# Reading a minibinder interface on a thiamine-binding protein domain

The target is a thiamine-binding protein domain-containing protein from Thermotogota.

Target sequence: MAKITCSIKFLPLVASDTATVYALVDEAINIIKNSGLKYLVGPSETTVEGEFEEIVELIKKIGLEMQDDCERFVLQASFDMKREGVTIDEKIRNYR

Starting binder sequence: GWSAIVNLYFGEDDPDAYTLNITIFGEKSGDSSDDDAKDLIKILEAITDIVYNAKGNVSAVIRV

Backbone model:
């Protein structure tokens, strides 16, 4: 199965201060880190590499788990898809 | 509850390359987490169906 990439951003909408926002974002990032997928944490998003269905399952997990700690949020996911696949290494080759 | 905005764009020069942008809005309903989980699953299944069946660009709003 071809691997693709997805950039994921978690945006809390109800947080009382900056420290609470960062803690919620860190929690979402930790879910990604524990997913078993290859990942790269960026300044405003985390990019994962996997099959489409694996990434959709991860997005589901983030949504359901973050609902316990955050009453209102946005979860953005931007997929780059190709039949022969796309990898994180290909996307960042010239920058790292 | 859950809702989503979905945008699927195919590359002009490469029909095998495409971008899928999903914005998912989550708001805790307060009464039952089981109903919220089912709604998110419905949204993600609808998005998956779009990806597997689309023949051209798609813009959609999914509400449950």
């Amino acid at each position: 199965m071809a691997k693709i990439t997805c950039s994921i951003k978690f945006l809390p909408l109800v947080a009382s201060d900056t420290a609470t926002v960062y803690a919620l974002v860190d929690e979402a990032i930790n879910i990604i880190k524990n997913s078993g997928l290859k990942y790269l944490v960026g300044p405003s998003e985390t990019t994962v590499e996997g099959e489409f269905e694996e990434i959709v399952e991860l997005i589901k997990k983030i949504g359901l788990e973050m609902q316990d700690d955050c009453e209102r949020f946005v979860l953005q996911a931007s997929f780059d898809m190709k039949r022969e696949g796309v990898t994180i290494d290909e996307k960042i080759r010239n920058y790292r | 509850g859950w809702s989503a905005i979905v945008n699927l764009y195919f590359g002009e020069d490469d029909p095998d390359a495409y971008t899928l942008n999903i914005t998912i809005f989550g708001e805790k309903s307060g009464d039952s987490s089981d109903d919220d989980a089912k709604d998110l699953i419905k949204i993600l299944e609808a998005i998956t169906d779009i990806v597997y069946n689309a023949k051209g660009n798609v813009s959609a709003v999914i509400r449950v």

All structures here are computed, and every effect on binding is a prediction that no experiment has checked.

## The binder's second strand and the loop before it

Round 1. In which direction, if any, does the binder mutation A17→V move binding?

Prediction: In neither direction. Alanine and valine at this strand position both only graze target M81 and K82, so the extra methyl groups find little to cover. A salt bridge from binder D14 to target K82 also disappears. The starting design remains the parent, the best design so far, on which the next mutation is made.

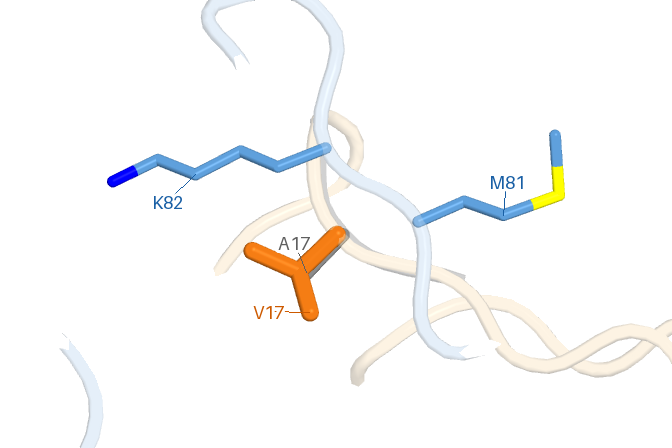
A17→V beside target M81 and K82, with the old side chain in gray, the new one in orange and target residues in blue. These views use one predicted model apiece and draw its polar contacts as dashes; the text counts only contacts that most of the models share.

Round 2. What is the likely effect of G26→Y, farther along the same binder strand?

Prediction: Likely a gain in binding. Glycine offers only a backbone hydrogen bond to target F73. Tyrosine keeps that bond and lays its side chain against target Q67, E71 and F73. The gain probably comes from covering surface that glycine leaves open, and tyrosine's greater preference for strands may help. This variant becomes the parent.

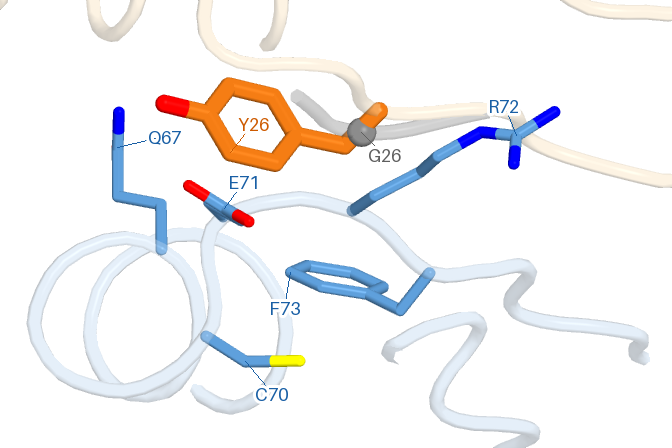
G26→Y with target Q67, C70, E71, R72 and F73.

Round 3. Is D14→E, in the binder's loop, worth making?

Prediction: Not for binding, as no change is expected. Glutamate reaches one carbon farther than aspartate but carries the same charge and forms the same salt bridge with target K82. The parent keeps D14.

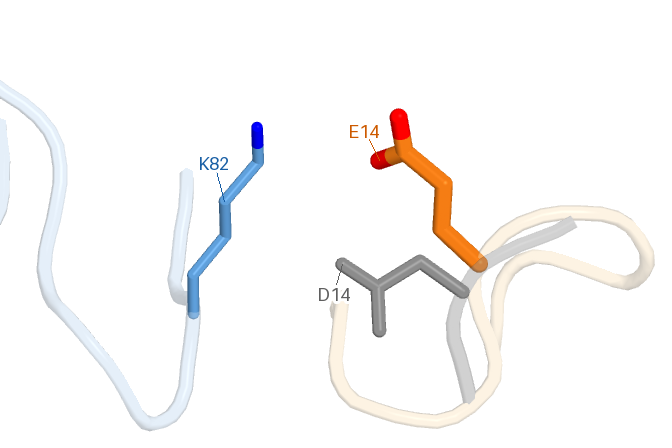
D14→E next to target K82.

## The binder's helix, loop and strand edge

Round 4. Which way does binding shift when the binder carries both D14→G in the loop and I41→R in the helix?

Prediction: No shift is expected. Glycine gives up the salt bridge with target K82, while arginine puts a positive charge near target K60, which isoleucine only brushes. Both changes look unfavorable, and the contacts do not explain why the pair is tolerated. Neither is kept.

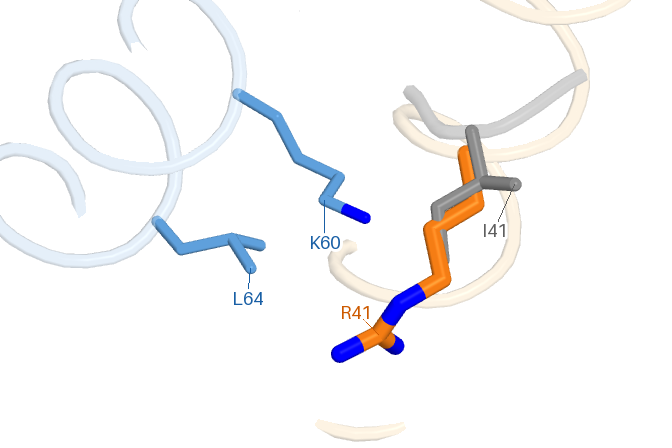
I41→R near target K60 and L64.

Round 5. What is Y52→R in the binder's helix likely to do?

Prediction: Likely nothing much to binding. Y52 has no stable target contact in this parent's model, whereas arginine forms a salt bridge with target E53. Surface charge pairs often barely repay the cost of displacing water, which may be the case here. The parent is unchanged.

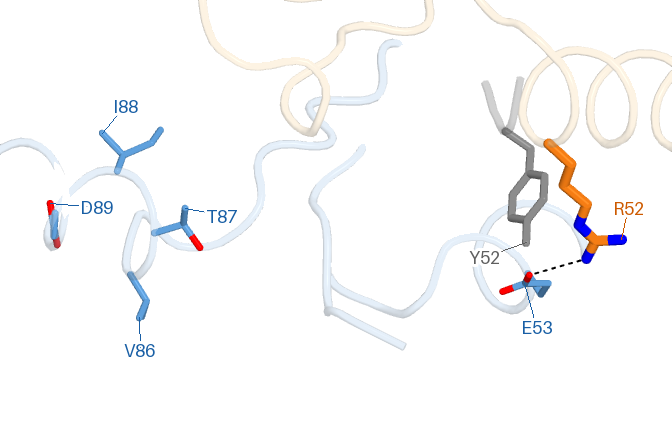
Y52→R with target E53 and the stretch from V86 to D89.

Round 6. Would A17→I be a useful change to the binder's strand?

Prediction: Not for binding, which is expected to hold level. Alanine lightly touches target M81, K82 and R83, and isoleucine merely skims the first two. As with valine, added hydrophobic bulk seems to find no pocket. A17 stays.

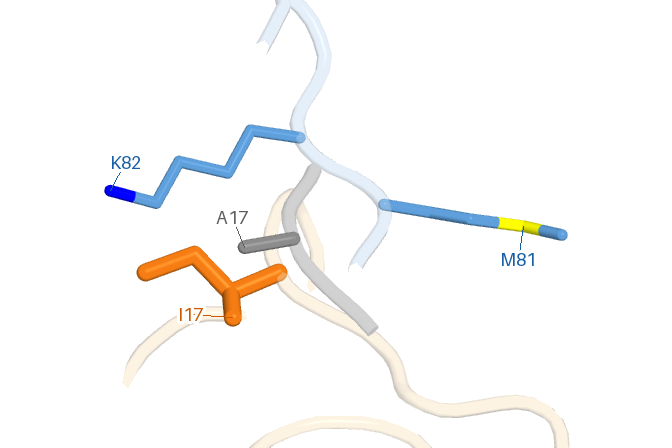
A17→I alongside target M81 and K82.

Round 7. Does A37→N in the binder's helix send binding up, down or neither?

Prediction: Neither. Alanine sits at the fringe of target L64 and Q67, while asparagine rests against L64 and hydrogen bonds to Q67. Elsewhere, binder Y52 gains contact with target F52, and binder T23 loses its packing against target Q76. These changes may offset one another, and the mutation is not carried forward.

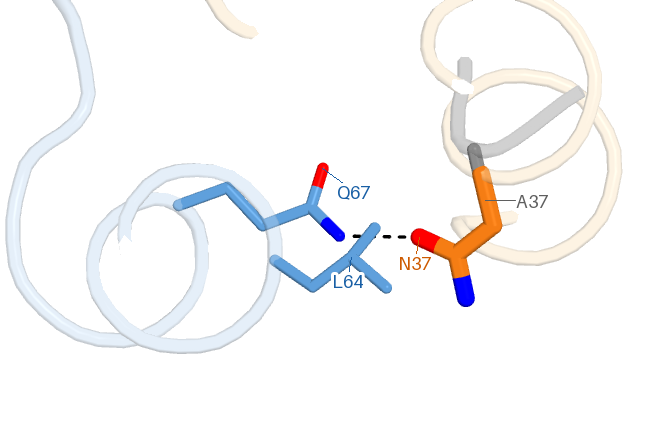
A37→N facing target L64 and Q67.

Round 8. What effect should F25→Y in the binder's strand have?

Prediction: Likely no real change in binding. Both rings lie against target V74, and tyrosine's hydroxyl picks up no hydrogen bond to the target. The parent retains F25.

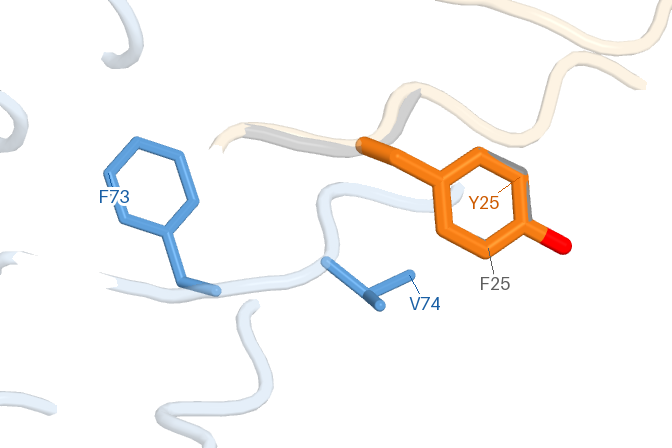
F25→Y beside target F73 and V74.

Round 9. Is it worth combining E27→D in the binder's strand with L40→F in its helix?

Prediction: Not for binding; the pair is expected to match the parent. Aspartate leans on target R72 as glutamate does. Phenylalanine keeps leucine's contacts with target K60, G63 and L64 and also reaches I59. Binder I24 and I41 gain packing against target L75 and K60, respectively. Leucine may already cover this patch well enough, and both mutations are dropped.

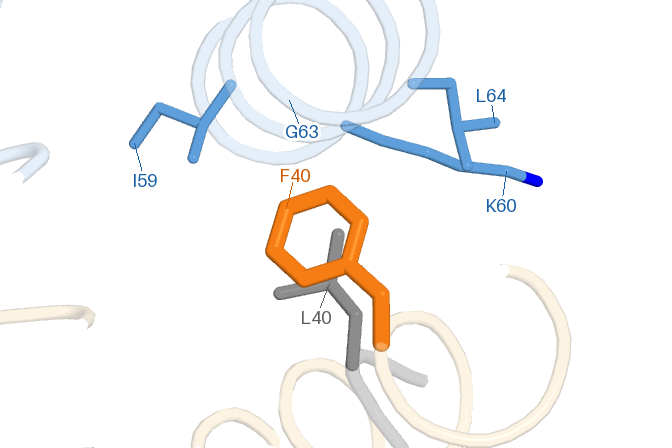
L40→F against target I59, K60, G63 and L64.

Round 10. For the binder with I22→V and I24→T, what is the direction of any change in binding?

Prediction: No change in either direction. Valine loses isoleucine's packing against target F79 but stays paired with the backbone of target A77. Threonine retains the backbone pairing with target L75 and adds a side-chain hydrogen bond to that backbone. Target Q67 trades packing with binder W2 for hydrogen bonds to W2 and the backbone of binder S33. Intact strand pairing may explain the tolerance. The parent stands.

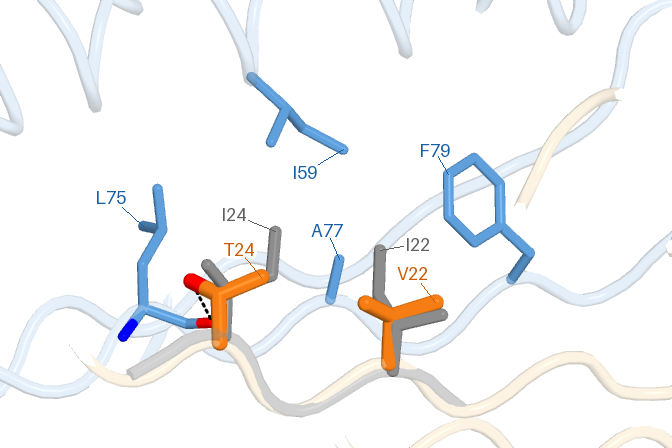
I22→V and I24→T with target I59, L75, A77 and F79.

## Around target R83 and Q67

Round 11. What is the likely result of Y18→R, near the start of the binder's second strand?

Prediction: Likely stronger binding. Tyrosine lies against target M81, K82 and R83, whereas arginine keeps only the backbone hydrogen bond to M81. Binder D16 also loses its backbone bond to target R83. These losses do not explain the predicted gain. R18 joins Y26 in the new parent.

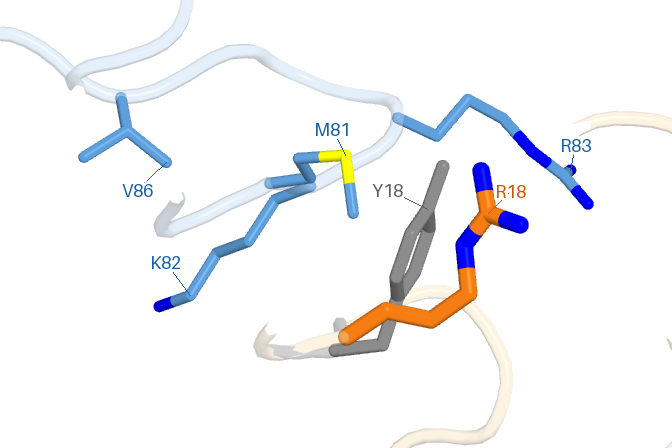
Y18→R near target M81, K82, R83 and V86.

Round 12. Are W2→Y in the binder's first strand and D34→E in its helix worth making together?

Prediction: Probably yes, since a gain in binding is predicted. Tryptophan rests on target G63, Q67 and F73. Tyrosine still packs against Q67 and F73, and it hydrogen bonds to Q67 and the backbone of G63. Binder S33 also gains hydrogen bonds to target Q67, through its backbone, and to target D68. Neither acid at binder position 34 holds a target contact.

The new polar network is a plausible cause, but E34 could influence its neighbor S33, so neither mutation can take sole credit. Both enter the parent.

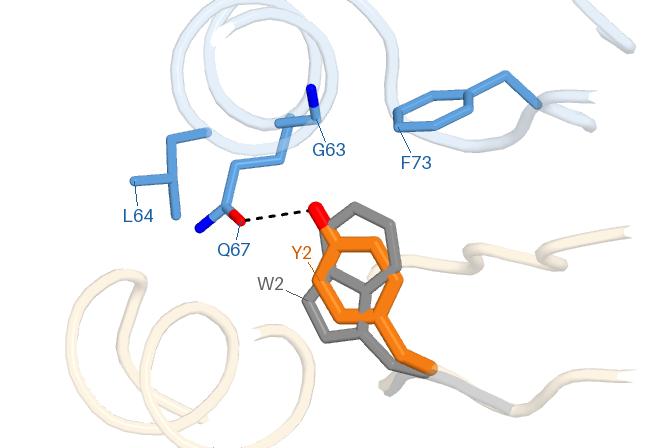
W2→Y with target G63, L64, Q67 and F73.

Round 13. Which way, if any, do R18→Y and S33→D in the binder move binding?

Prediction: Downward, with binding expected to deteriorate. Tyrosine regains packing against target M81 and R83, and binder D16 exchanges its salt bridge with R83 for a backbone hydrogen bond. Aspartate at binder position 33 keeps the backbone bond to target Q67 but replaces serine's hydrogen bond to target D68 with a close approach of two negative charges.

Repulsion could contribute, as could undoing the mutation of round 11, and this pair cannot separate them. The parent keeps R18 and S33.

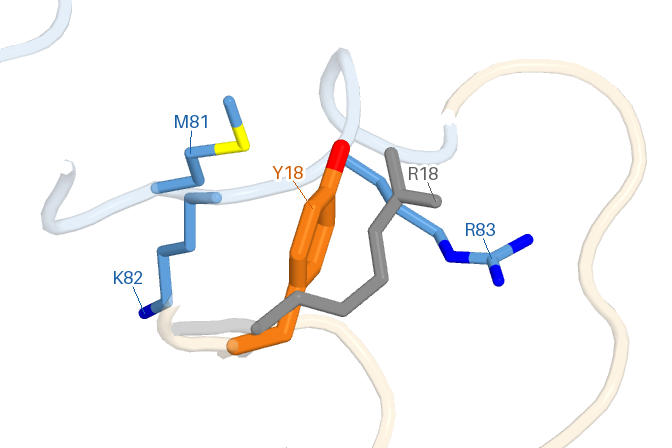
R18→Y beside target M81, K82 and R83.

## Along the paired strands and the target helix

Round 14. What are A17→V and F25→L in the binder's strand likely to do together?

Prediction: Likely little to binding. In this parent, A17 sits against target K82 and F25 against target V74. Valine makes only glancing contact with target M81 and K82, as does leucine with target L13, F73 and V74. Close packing at these two positions therefore seems dispensable. Neither mutation is adopted.

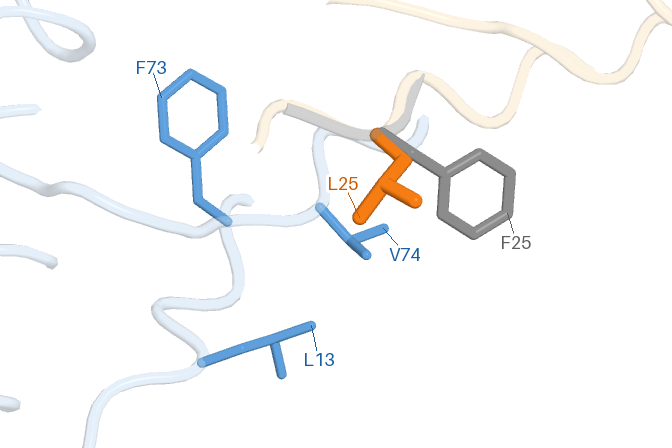
F25→L near target L13, F73 and V74.

Round 15. Does it pay to make Y26→F and L40→H in the binder?

Prediction: Not for binding, where no difference is expected. Phenylalanine preserves tyrosine's contacts with target Q67, E71 and F73, suggesting that the ring matters more than the hydroxyl. Histidine covers target K60, G63 and L64 as leucine does, and adds hydrogen bonds to the backbone of I59 and K60. Binder L44 gains packing with target I59, while binder A17 loses it with target K82. The parent stays as it is.

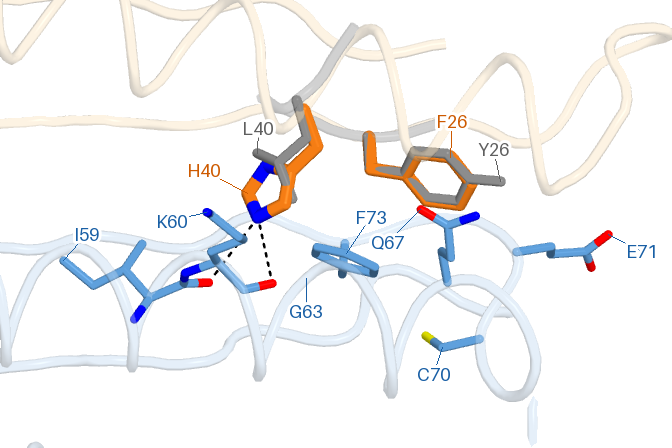
Y26→F and L40→H with target I59, K60, G63, Q67, E71 and F73.

Round 16. Does binding rise, fall or hold with Y26→H in the binder?

Prediction: It holds. Histidine keeps the backbone bond to target F73 and the packing against Q67 and F73, though not against E71. Binder L40 also loses its packing with target K60. A smaller ring apparently covers enough of the Q67 and F73 patch. Y26 remains in the parent.

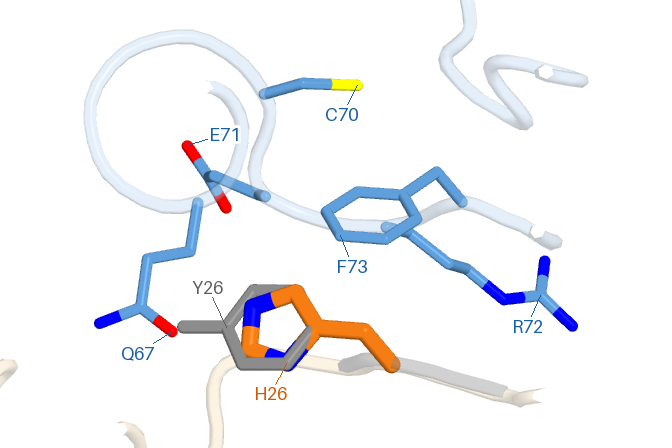
Y26→H among target Q67, C70, E71, R72 and F73.

Round 17. What is the probable effect of A17→D in the binder?

Prediction: Probably no real change in binding. Aspartate lies against target K82 just as alanine does, without forming a salt bridge despite their opposite charges. This fits a peripheral position that accepts varied chemistry, and A17 is retained.

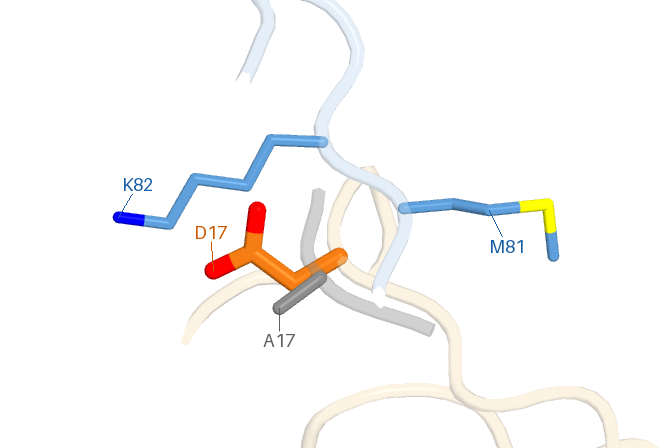
A17→D next to target M81 and K82.

## The binder's loops and mid-strand

Round 18. Is the pairing of D14→Q in the binder's loop and T23→F in its strand worthwhile?

Prediction: Not for binding, which should stay about the same. In this parent, D14 lies near the like charge of target E84; glutamine removes that pairing and just brushes target K82. Threonine only skims target V74, L75 and Q76, whereas phenylalanine settles against Q76. The contacts leave the lack of a gain unexplained. Neither mutation is kept.

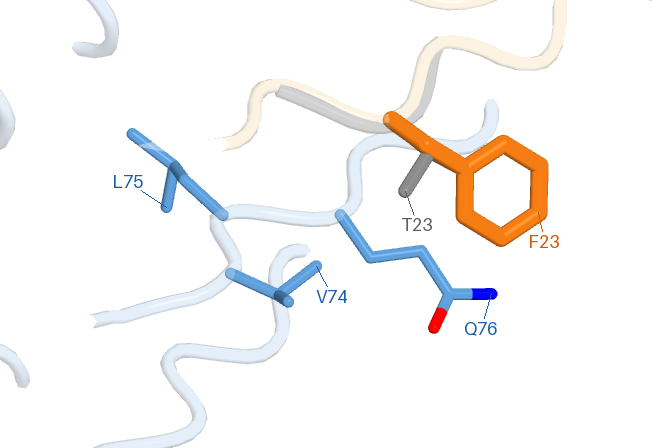
T23→F across from target V74, L75 and Q76.

Round 19. In which direction, if any, does the binder loop mutation D31→K change binding?

Prediction: No directional change. Neither aspartate nor lysine makes a lasting contact with the target, so the charge reversal is probably too remote to matter. The parent keeps D31.

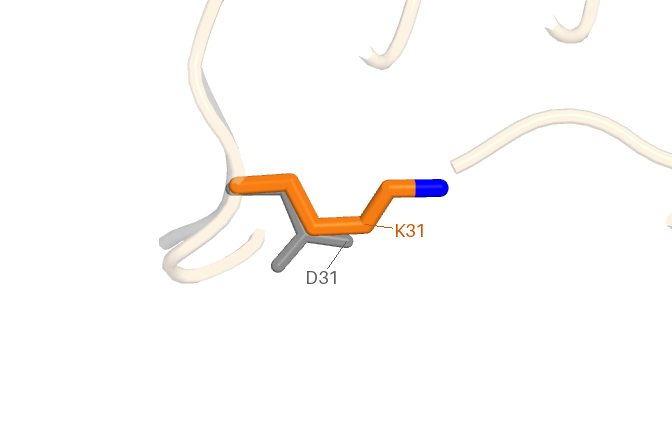
D31→K, with no target residue close enough to be drawn.

## The whole interface

The best design is the parent from round 12, carrying W2→Y, Y18→R, G26→Y and D34→E. It is predicted to bind far better than the starting design, and its interface is modeled with confidence.

Final binder sequence: GYSAIVNLYFGEDDPDARTLNITIFYEKSGDSSEDDAKDLIKILEAITDIVYNAKGNVSAVIRV

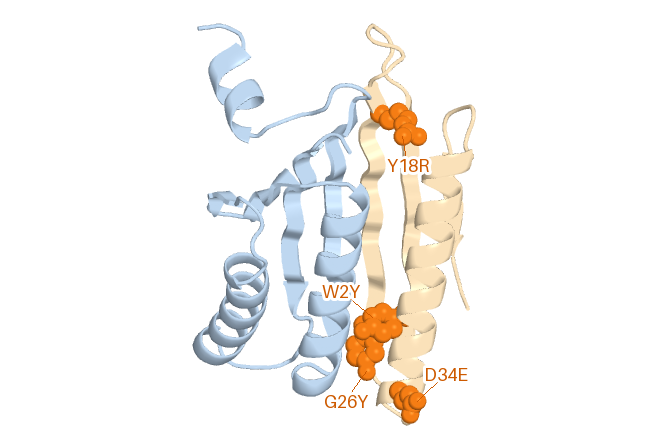
The final complex, with the target in pale blue, the binder in pale orange and side chains that differ from the start as orange spheres.

The predictions favor a binder that pairs a strand with the target's strand and lays a helix along the target's helix. Binder positions 18, 20, 22, 24, 26 and 28 form backbone hydrogen bonds with target M81, F79, A77, L75, F73 and E71. Largely hydrophobic side chains accompany this pairing: binder L20 and I22 meet target F79, binder L20, T48 and V51 meet target F52, and binder L40 and L44 cover the target helix between V56 and L64.

The clearest side-chain preference is for a ring at binder position 26, over target Q67 and F73, where tyrosine, histidine and phenylalanine (seen only in a double mutant) fare similarly. Arginine is favored over tyrosine at binder position 18, for reasons the contacts do not reveal. Binder Y2 and E34 are favored as a pair, in a model where Y2 and S33 supply hydrogen bonds around target G63, Q67 and D68.

The predictions argue against glycine at binder position 26 and tyrosine at 18, including tyrosine combined with an aspartate at 33 beside target D68. They show no benefit from the extra bulk tried at binder positions 17, 23 and 40, or from the charge changes tried at 14, 17, 31, 41 and 52, even where a new contact appears.